Side-chain substitutions in a nanobody against a DUF4265 protein

The site on this DUF4265 domain-containing protein from Jiangella sp. DSM 45060 posed a problem of mixed chemistry. Its largely helical surface set phenylalanines and alanines beside glutamates, arginine and histidines, so a binder had to cover nonpolar groups while accommodating their polar neighbors. All structures and outcomes here came from computation, and no affinity was measured.

Target sequence: MWARQLEESLFEICCIPFVVYDMALGDIVEASPSDHYTVLRTTRHSGRYTFRAYFGDTDHPAQAIYEQLTEAGALLEWSSPSLLAIDSADAAHAIFIAEFLGERASHGQLVYEKGFSEPLT

Starting nanobody (VHH): QVQLQESGGGLVQAGGSLRLSCAASGTIFSINLMGWYRQAPGKERELVAGILSSGNTVYADSVKSRFTISRDNAKNTVYLQMNSLKPEDTAVYYCAALLKDFDSSFYWGQGTQVTVSS

Predicted structure:
Amino acid sequence: MWARQLEESLFEICCIPFVVYDMALGDIVEASPSDHYTVLRTTRHSGRYTFRAYFGDTDHPAQAIYEQLTEAGALLEWSSPSLLAIDSADAAHAIFIAEFLGERASHGQLVYEKGFSEPLT
Amino acid sequence: QVQLQESGGGLVQAGGSLRLSCAASGTIFSINLMGWYRQAPGKERELVAGILSSGNTVYADSVKSRFTISRDNAKNTVYLQMNSLKPEDTAVYYCAALLKDFDSSFYWGQGTQVTVSS
Repeated sequence: MWARQLEESLFEICCIPFVVYDMALGDIVEASPSDHYTVLRTTRHSGRYTFRAYFGDTDHPAQAIYEQLTEAGALLEWSSPSLLAIDSADAAHAIFIAEFLGERASHGQLVYEKGFSEPLT
Repeated sequence: QVQLQESGGGLVQAGGSLRLSCAASGTIFSINLMGWYRQAPGKERELVAGILSSGNTVYADSVKSRFTISRDNAKNTVYLQMNSLKPEDTAVYYCAALLKDFDSSFYWGQGTQVTVSS
């Protein structure tokens, strides 16, 4: 996970998180330098929301879905040929992206998870 | 194939109102969701408002309470009522639609210019 140091213990997240929950691109976090930069807390949320999508076949449906998500305004990062990290700009955008992902999941084209635990409002 | 045609853009003074329309034609019986995006000069395209398959609506924070998205299924038309317009709302507004089927991208209109003078 890439982050930019702002102060001794304050960092800005510069990538779309692949694994961790309740963290998004642009979040400001406090991390302990003495404990291998373990994240202690989020000090400021960017207002962005992360999803992760898993594909069964990366050749056909993954490329089309990638292009559609780009057209919908999402930022995207591949972790592997079948794992895509997805960044949405705000809560409204996240709800819109979740509707799109749900439609594709209903056709068996992917499985996705929310990278956040709080309901969108 | 679906075609989208926007209308209703134009020049308006700050505090004014405009109503954008997006008429859909072609094979539109499977539309999943529709939305309005905008792109200001030098900025990335952003979602402004969306109407989901459930009929629920979503709005970007910058336009919440000022803009209203609605759909007329009988006319296959989506509207964006824009009130209390600000110079920051100046952009090209694009209608977008996603079908329920996997085989299609988002369908986009050609855009309609909205210019809000101070």

Residues were numbered sequentially along each chain, without an antibody numbering scheme. In the starting model, the binder's L33, Y37, L47 and F106 gathered around target F96, while its CDR3 loop also reached target F100, E103 and R104. Each variant was made from the best design so far, the incumbent, and compared with it. All substitutions were in the binder.

1. L98→D was predicted to diminish binding sharply. The CDR3 leucine had rested against target F100, and the aspartate variant could not be placed with confidence. Burying a carboxylate beside a phenyl ring probably cost hydration while giving up a hydrophobic contact.

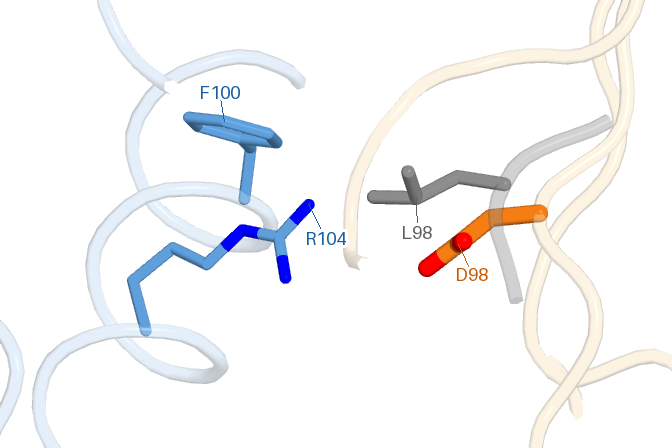
L98→D near target F100 and R104, with the variant laid onto the earlier pose, the old side chain gray, the new one orange and target residues blue. These views use one predicted model apiece and draw its polar contacts as dashes; the text follows the consensus of the predictions, so the two can differ.

2. F102→I was predicted to improve binding, and the variant became the incumbent. This CDR3 phenylalanine had only grazed target R104 and Q109, and isoleucine similarly grazed H107 and Q109. Elsewhere, the backbone of binder F106 gained a hydrogen bond to target Q68, suggesting that the benefit lay in how the loop settled.

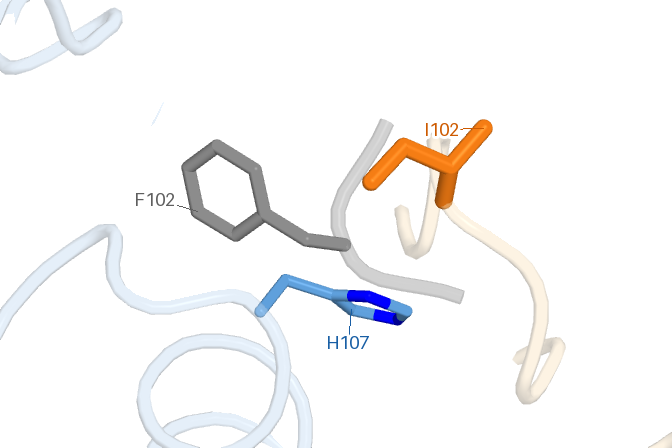
F102→I near target H107, with the old binder laid onto the new pose.

3. The predicted effect of V58→A with S105→R was positive, and both were carried forward. In CDR2, alanine kept valine's contact with target A92 but gave up I95 and F96. In CDR3, serine's hydrogen bond to target R104 gave way to arginine packing against Q68, while binder S104 gained packing on target R104. Neither substitution could be credited alone.

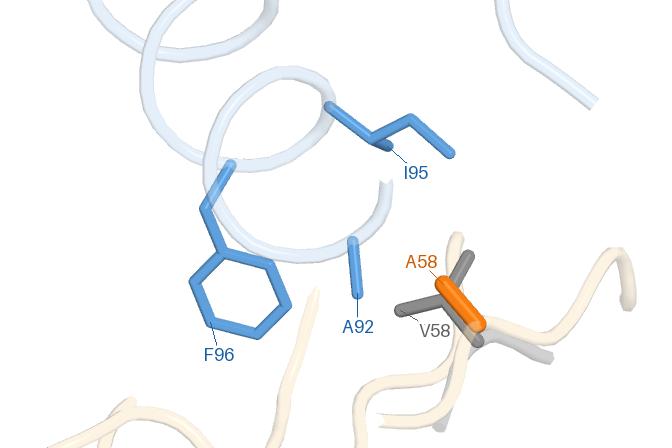
V58→A beside target A92, I95 and F96.

4. Together, S104→K and F106→V were predicted to impair binding severely. Binder S104 had packed against target E103 and R104 and hydrogen-bonded to R104 and H107, while F106 had covered target A72, F96 and F100. The nanobody adopted another pose, with valine against target D90, A92 and H93 and lysine making only glancing contacts. Losing the ring, or bringing a positive charge near target R104, could have unseated CDR3.

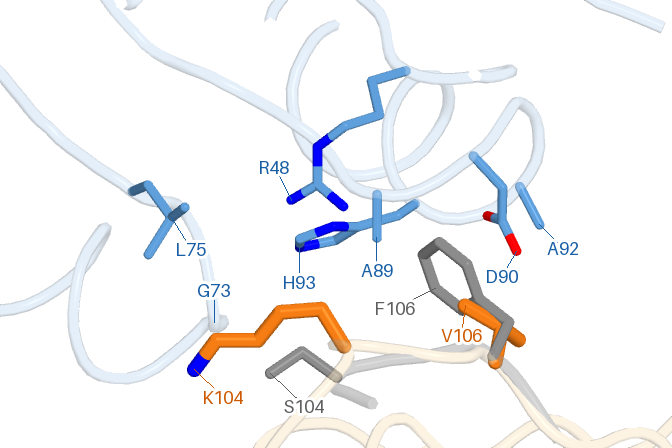
S104→K and F106→V with target R48, G73, L75, A89, D90, A92 and H93, the old binder laid onto the new pose.

5. S104→Y was predicted to diminish binding. Tyrosine preserved the hydrogen bonds to target R104 and H107 and packed against both, but lost serine's contact with E103. Binder L52 also parted from target I95. The larger side chain may have shifted the fit across the interface.

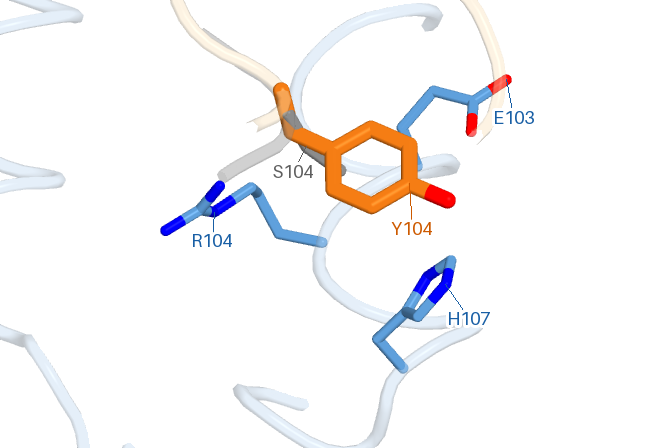
S104→Y beside target E103, R104 and H107.

6. D101→S was predicted to leave binding essentially unchanged, so the incumbent stayed. Either CDR3 residue hydrogen-bonded to target H107 through its backbone, which required no particular side chain. Binder I102 gained contacts with target H107 and Q109, apparently offsetting those that binder D103 and S104 lost with target R104 and H107.

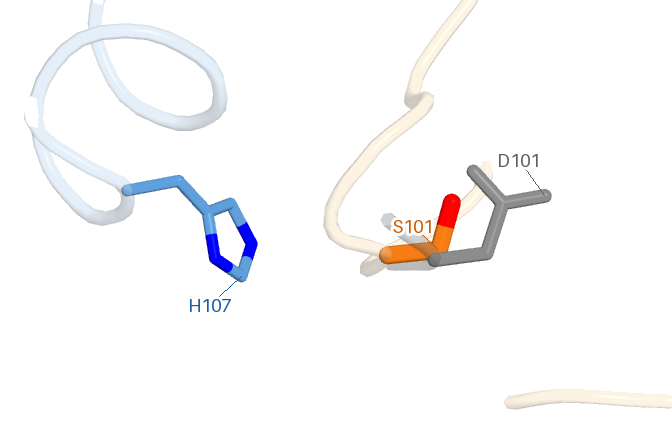
D101→S beside target H107.

7. For L33→V with G35→D, the predicted effect was strongly negative. In CDR1, L33 had lain against target F96 and E99, and G35 had just reached F96. No reliable pose emerged for the variant. Shortening the leucine and placing a charge beside the target's ring were both plausible causes.

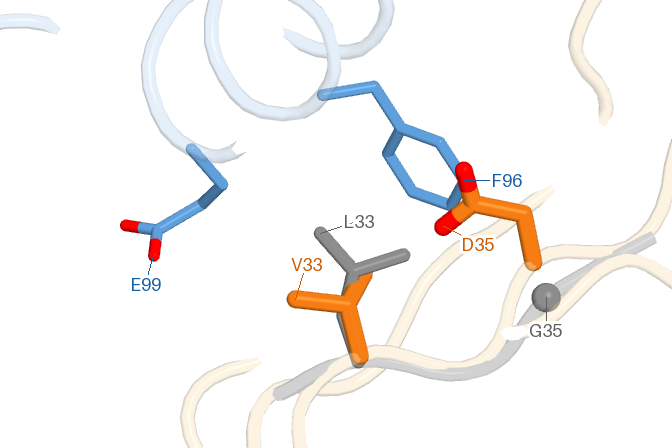
L33→V and G35→D near target F96 and E99, with the variant laid onto the earlier pose.

8. Y59→R with R105→F was predicted to diminish binding greatly. Position 59, in CDR2, still only brushed target A92, and phenylalanine packed against target Q68 as R105 had. Binder S104, however, lost its contacts with target E103 and H107, and framework W108 lost target A72. The damage seemed indirect, and the contacts did not reveal which substitution caused it.

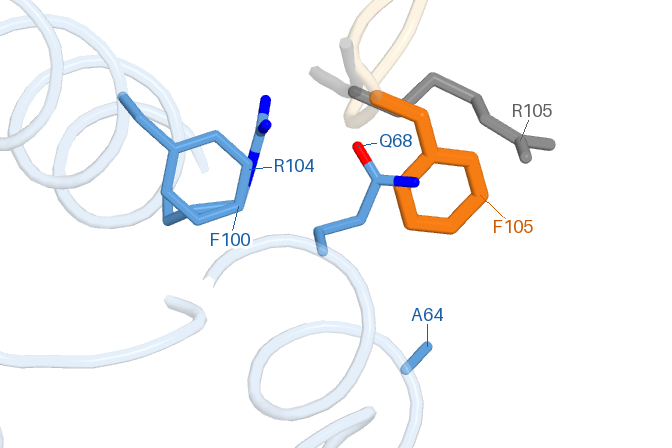
R105→F with target A64, Q68, F100 and R104.

9. D101→S combined with I102→Y was predicted to boost binding, giving a new incumbent. Where isoleucine had made slight contact, tyrosine packed against target H107 and Q109 and formed a backbone hydrogen bond to Q109. The S101 backbone bonded to target E103 as well as H107, although binder N32 lost its bond to E103 and some contacts with target R104 disappeared. Since D101→S alone had been neutral, tyrosine probably drove the gain, perhaps with help from serine. Phenylalanine had been bettered here earlier, so a ring alone seemed insufficient.

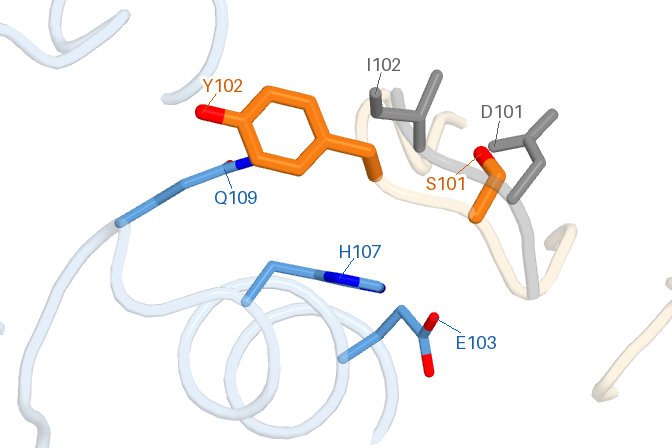
I102→Y and D101→S beside target E103, H107 and Q109.

10. L99→N with S104→I was predicted to impair binding. Asparagine lost the CDR3 leucine's faint contact with target E103. Isoleucine added packing against target F100, R104 and H107, but binder S101 lost both backbone hydrogen bonds and Y102 lost its packing on H107. As with tyrosine, bulk at binder position 104 may have disturbed other contacts, though asparagine could have contributed.

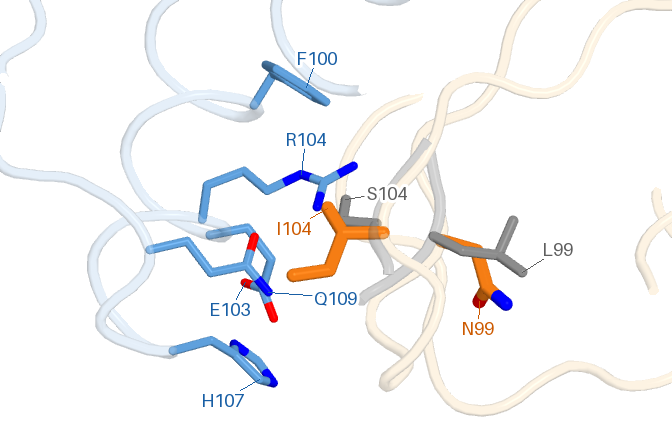
S104→I and L99→N with target F100, E103, R104, H107 and Q109.

11. The pair L33→W and L99→P had a large negative predicted effect. Binder L33 had packed against target F96 and E99, and L99 had skimmed E103, but the variant had no dependable placement. Tryptophan may have crowded the leucine's space, or proline may have constrained the CDR3 backbone unfavorably.

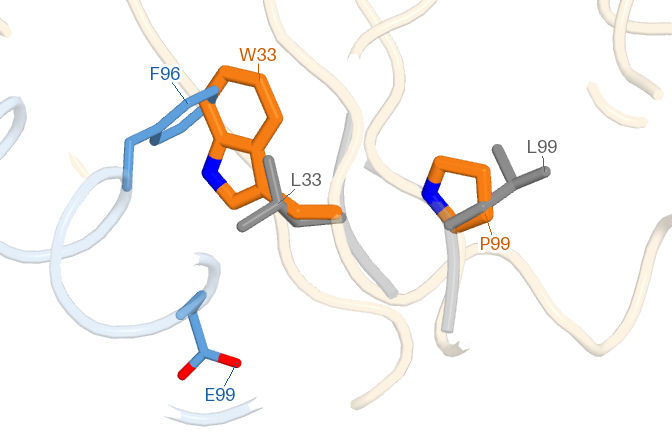
L33→W and L99→P near target F96 and E99, with the variant laid onto the earlier pose.

12. Y102→K with D103→Y was predicted to diminish binding. Lysine retained packing on target H107 and the backbone bond to Q109, but no longer packed against Q109, and binder S101 lost its bond to H107. At position 103, tyrosine skirted target R104 just as aspartate had. A flexible lysine may have supported the loop less well, and removing a negative charge near R104 may also have mattered.

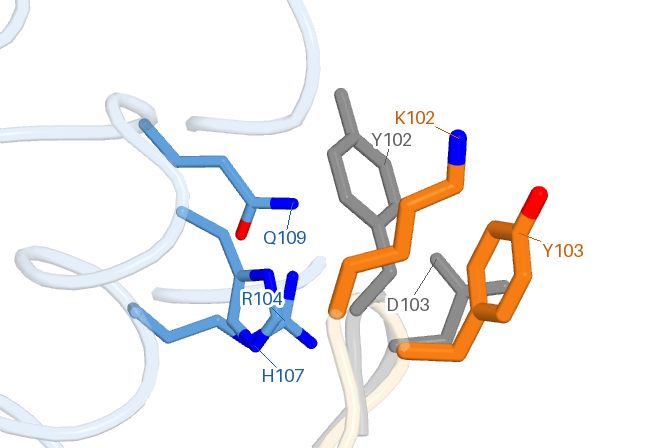
Y102→K and D103→Y beside target R104, H107 and Q109.

13. Y59→R with F106→Y was predicted to impair binding greatly. The pose changed, taking binder position 106 from target Q68, A72 and F100 to A92 and H93, while arginine ended up grazing target E99 and E103. An added hydroxyl may have suited the phenylalanine's nonpolar surroundings poorly. Y59→R had already appeared in a much poorer variant, however, so the cause remained uncertain.

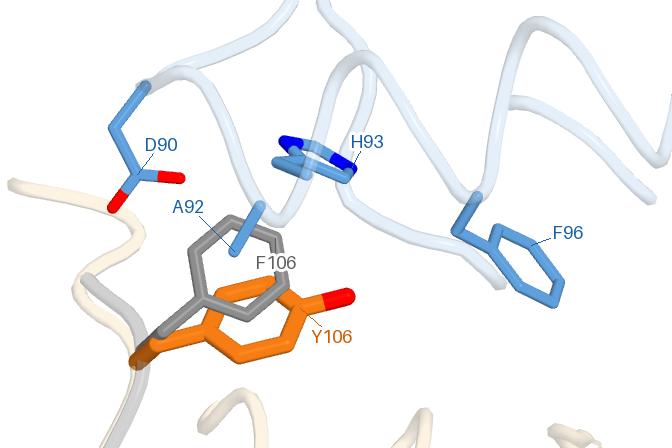
F106→Y with target D90, A92, H93 and F96, the old binder laid onto the new pose.

14. The predicted effect of L33→G was negative. Glycine scarcely reached target F96 and lost E99, and framework Y37 also lost its packing on F96. New contacts from binder L52 to target F96 and from the Y102 backbone to target H107 did not compensate. This single substitution suggested that leucine usefully filled the space beside the target's ring.

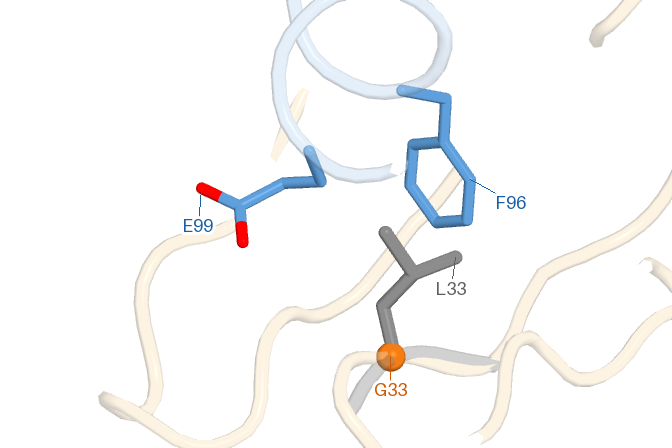
L33→G beside target F96 and E99.

15. S104→G with F106→H was predicted to diminish binding steeply. In a different pose, histidine lay against target A92 and H93, away from the phenylalanine's partners Q68, A72 and F100. Glycine gave up serine's contacts with target E103 and R104 and merely brushed A89. Every replacement of binder F106 had accompanied such a shift, implicating the nonpolar ring as an anchor, although none was tested alone.

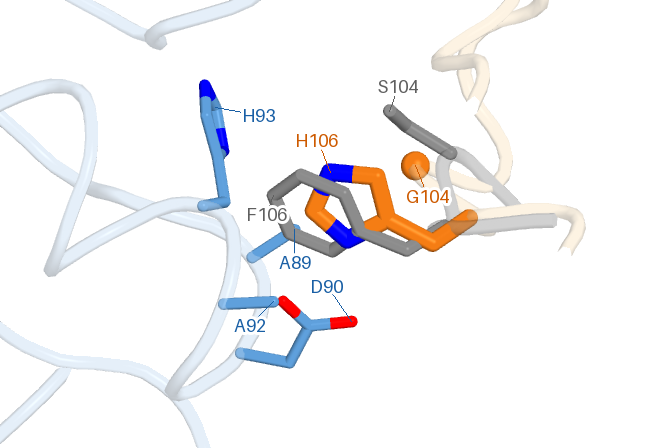
F106→H and S104→G with target A89, D90, A92 and H93, the old binder laid onto the new pose.

16. With L33→F and K100→I, the predicted effect was strongly negative. Leucine had contacted target F96 and E99, and the CDR3 lysine had packed against target E103. The variant's position could not be established with confidence. Phenylalanine may have been too large, while isoleucine removed a positive charge beside a glutamate.

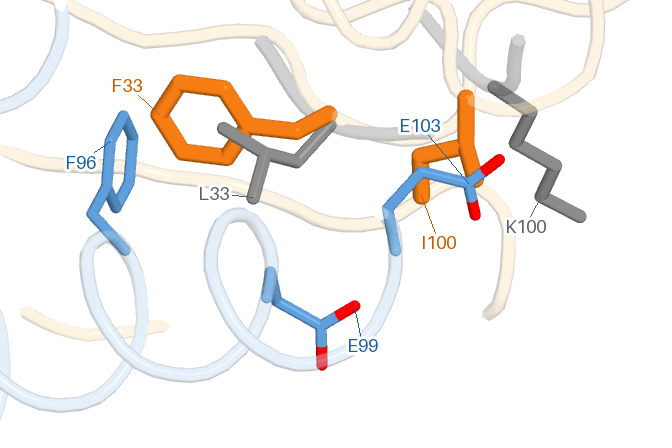
L33→F and K100→I near target F96, E99 and E103, with the variant laid onto the earlier pose.

17. R105→G was predicted to impair binding. Arginine's packing against target Q68 dwindled to slight contacts with Q68 and F100, although the backbone of binder Y102 gained a hydrogen bond to target R104. Lost packing and a more flexible loop were both possible explanations. The earlier phenylalanine variant had kept the Q68 contact, so that contact alone did not ensure a good result.

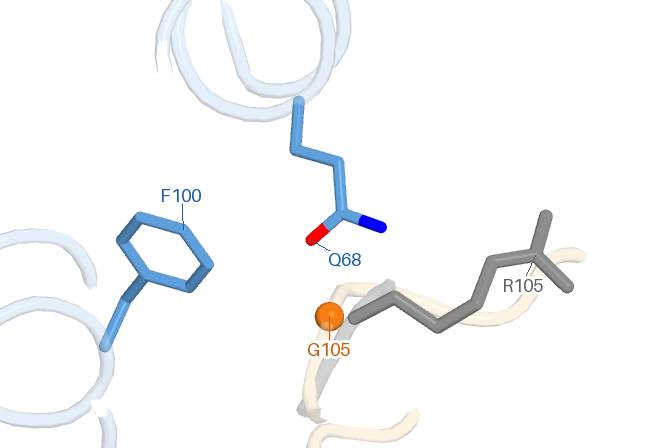
R105→G beside target Q68 and F100.

18. N32→I was predicted to diminish binding. The CDR1 asparagine had hydrogen-bonded to target E99, whereas isoleucine packed against E99 and E103. Covering carboxylates with a side chain that cannot donate a hydrogen bond probably cost more than the added packing returned.

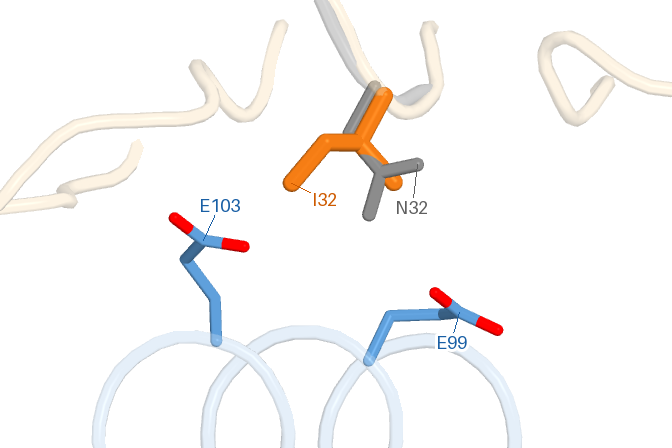
N32→I beside target E99 and E103.

19. G35→I with R105→M was predicted to impair binding severely. The nanobody changed pose, with isoleucine pressing on target F96, which glycine had hardly reached. Methionine made no lasting target contact in place of arginine's packing on Q68. As with aspartate, there may have been little room for a side chain at binder position 35, but the loss of arginine could also have been responsible.

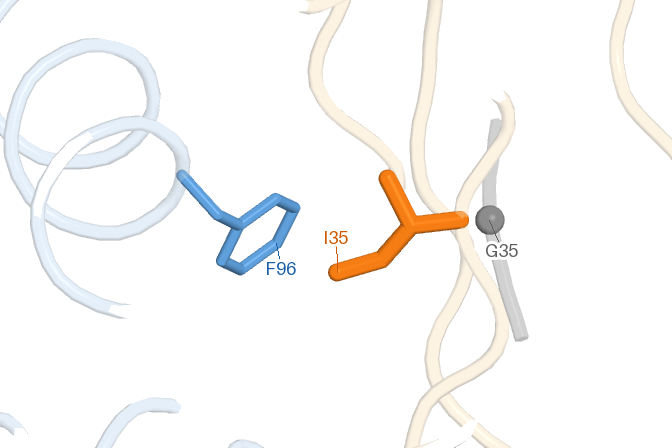
G35→I beside target F96.

The best design overall was variant 9, which differed from the start by V58→A, D101→S, F102→Y and S105→R. It was predicted to bind far better than the starting nanobody, and its modelled interface was of moderate confidence.

Final sequence: QVQLQESGGGLVQAGGSLRLSCAASGTIFSINLMGWYRQAPGKERELVAGILSSGNTAYADSVKSRFTISRDNAKNTVYLQMNSLKPEDTAVYYCAALLKSYDSRFYWGQGTQVTVSS

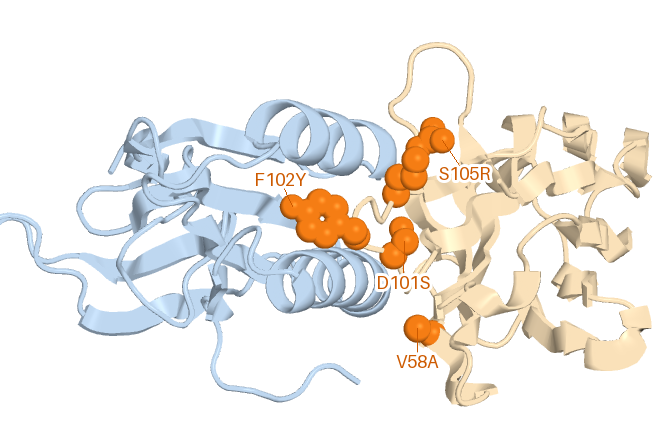
The final complex, with the target pale blue, the binder pale orange and side chains that differ from the start shown as orange spheres.

The predictions favored a nonpolar center over target A72, F96 and F100, supplied by binder L33, L98 and F106 alongside the unvaried framework residues Y37, L47 and W108. Around it, they favored a hydrogen-bond donor at binder position 32 for target E99 and a small serine at 104 beside target E103 and R104. Binder Y102 suited target H107 and Q109, and R105 suited target Q68. Alanine sufficed at binder position 58, position 101 contacted the target through its backbone, and K100 remained a plausible partner for target E103.

The clearest things to avoid, judged by single substitutions, were a negative charge at binder position 98, glycine at 33 or 105, a nonpolar side chain at 32 and a bulky one at 104. With less certainty, because the substitutions came in pairs, the predictions also disfavored replacing binder F106, adding a side chain at 35, enlarging L33 and placing arginine at 59.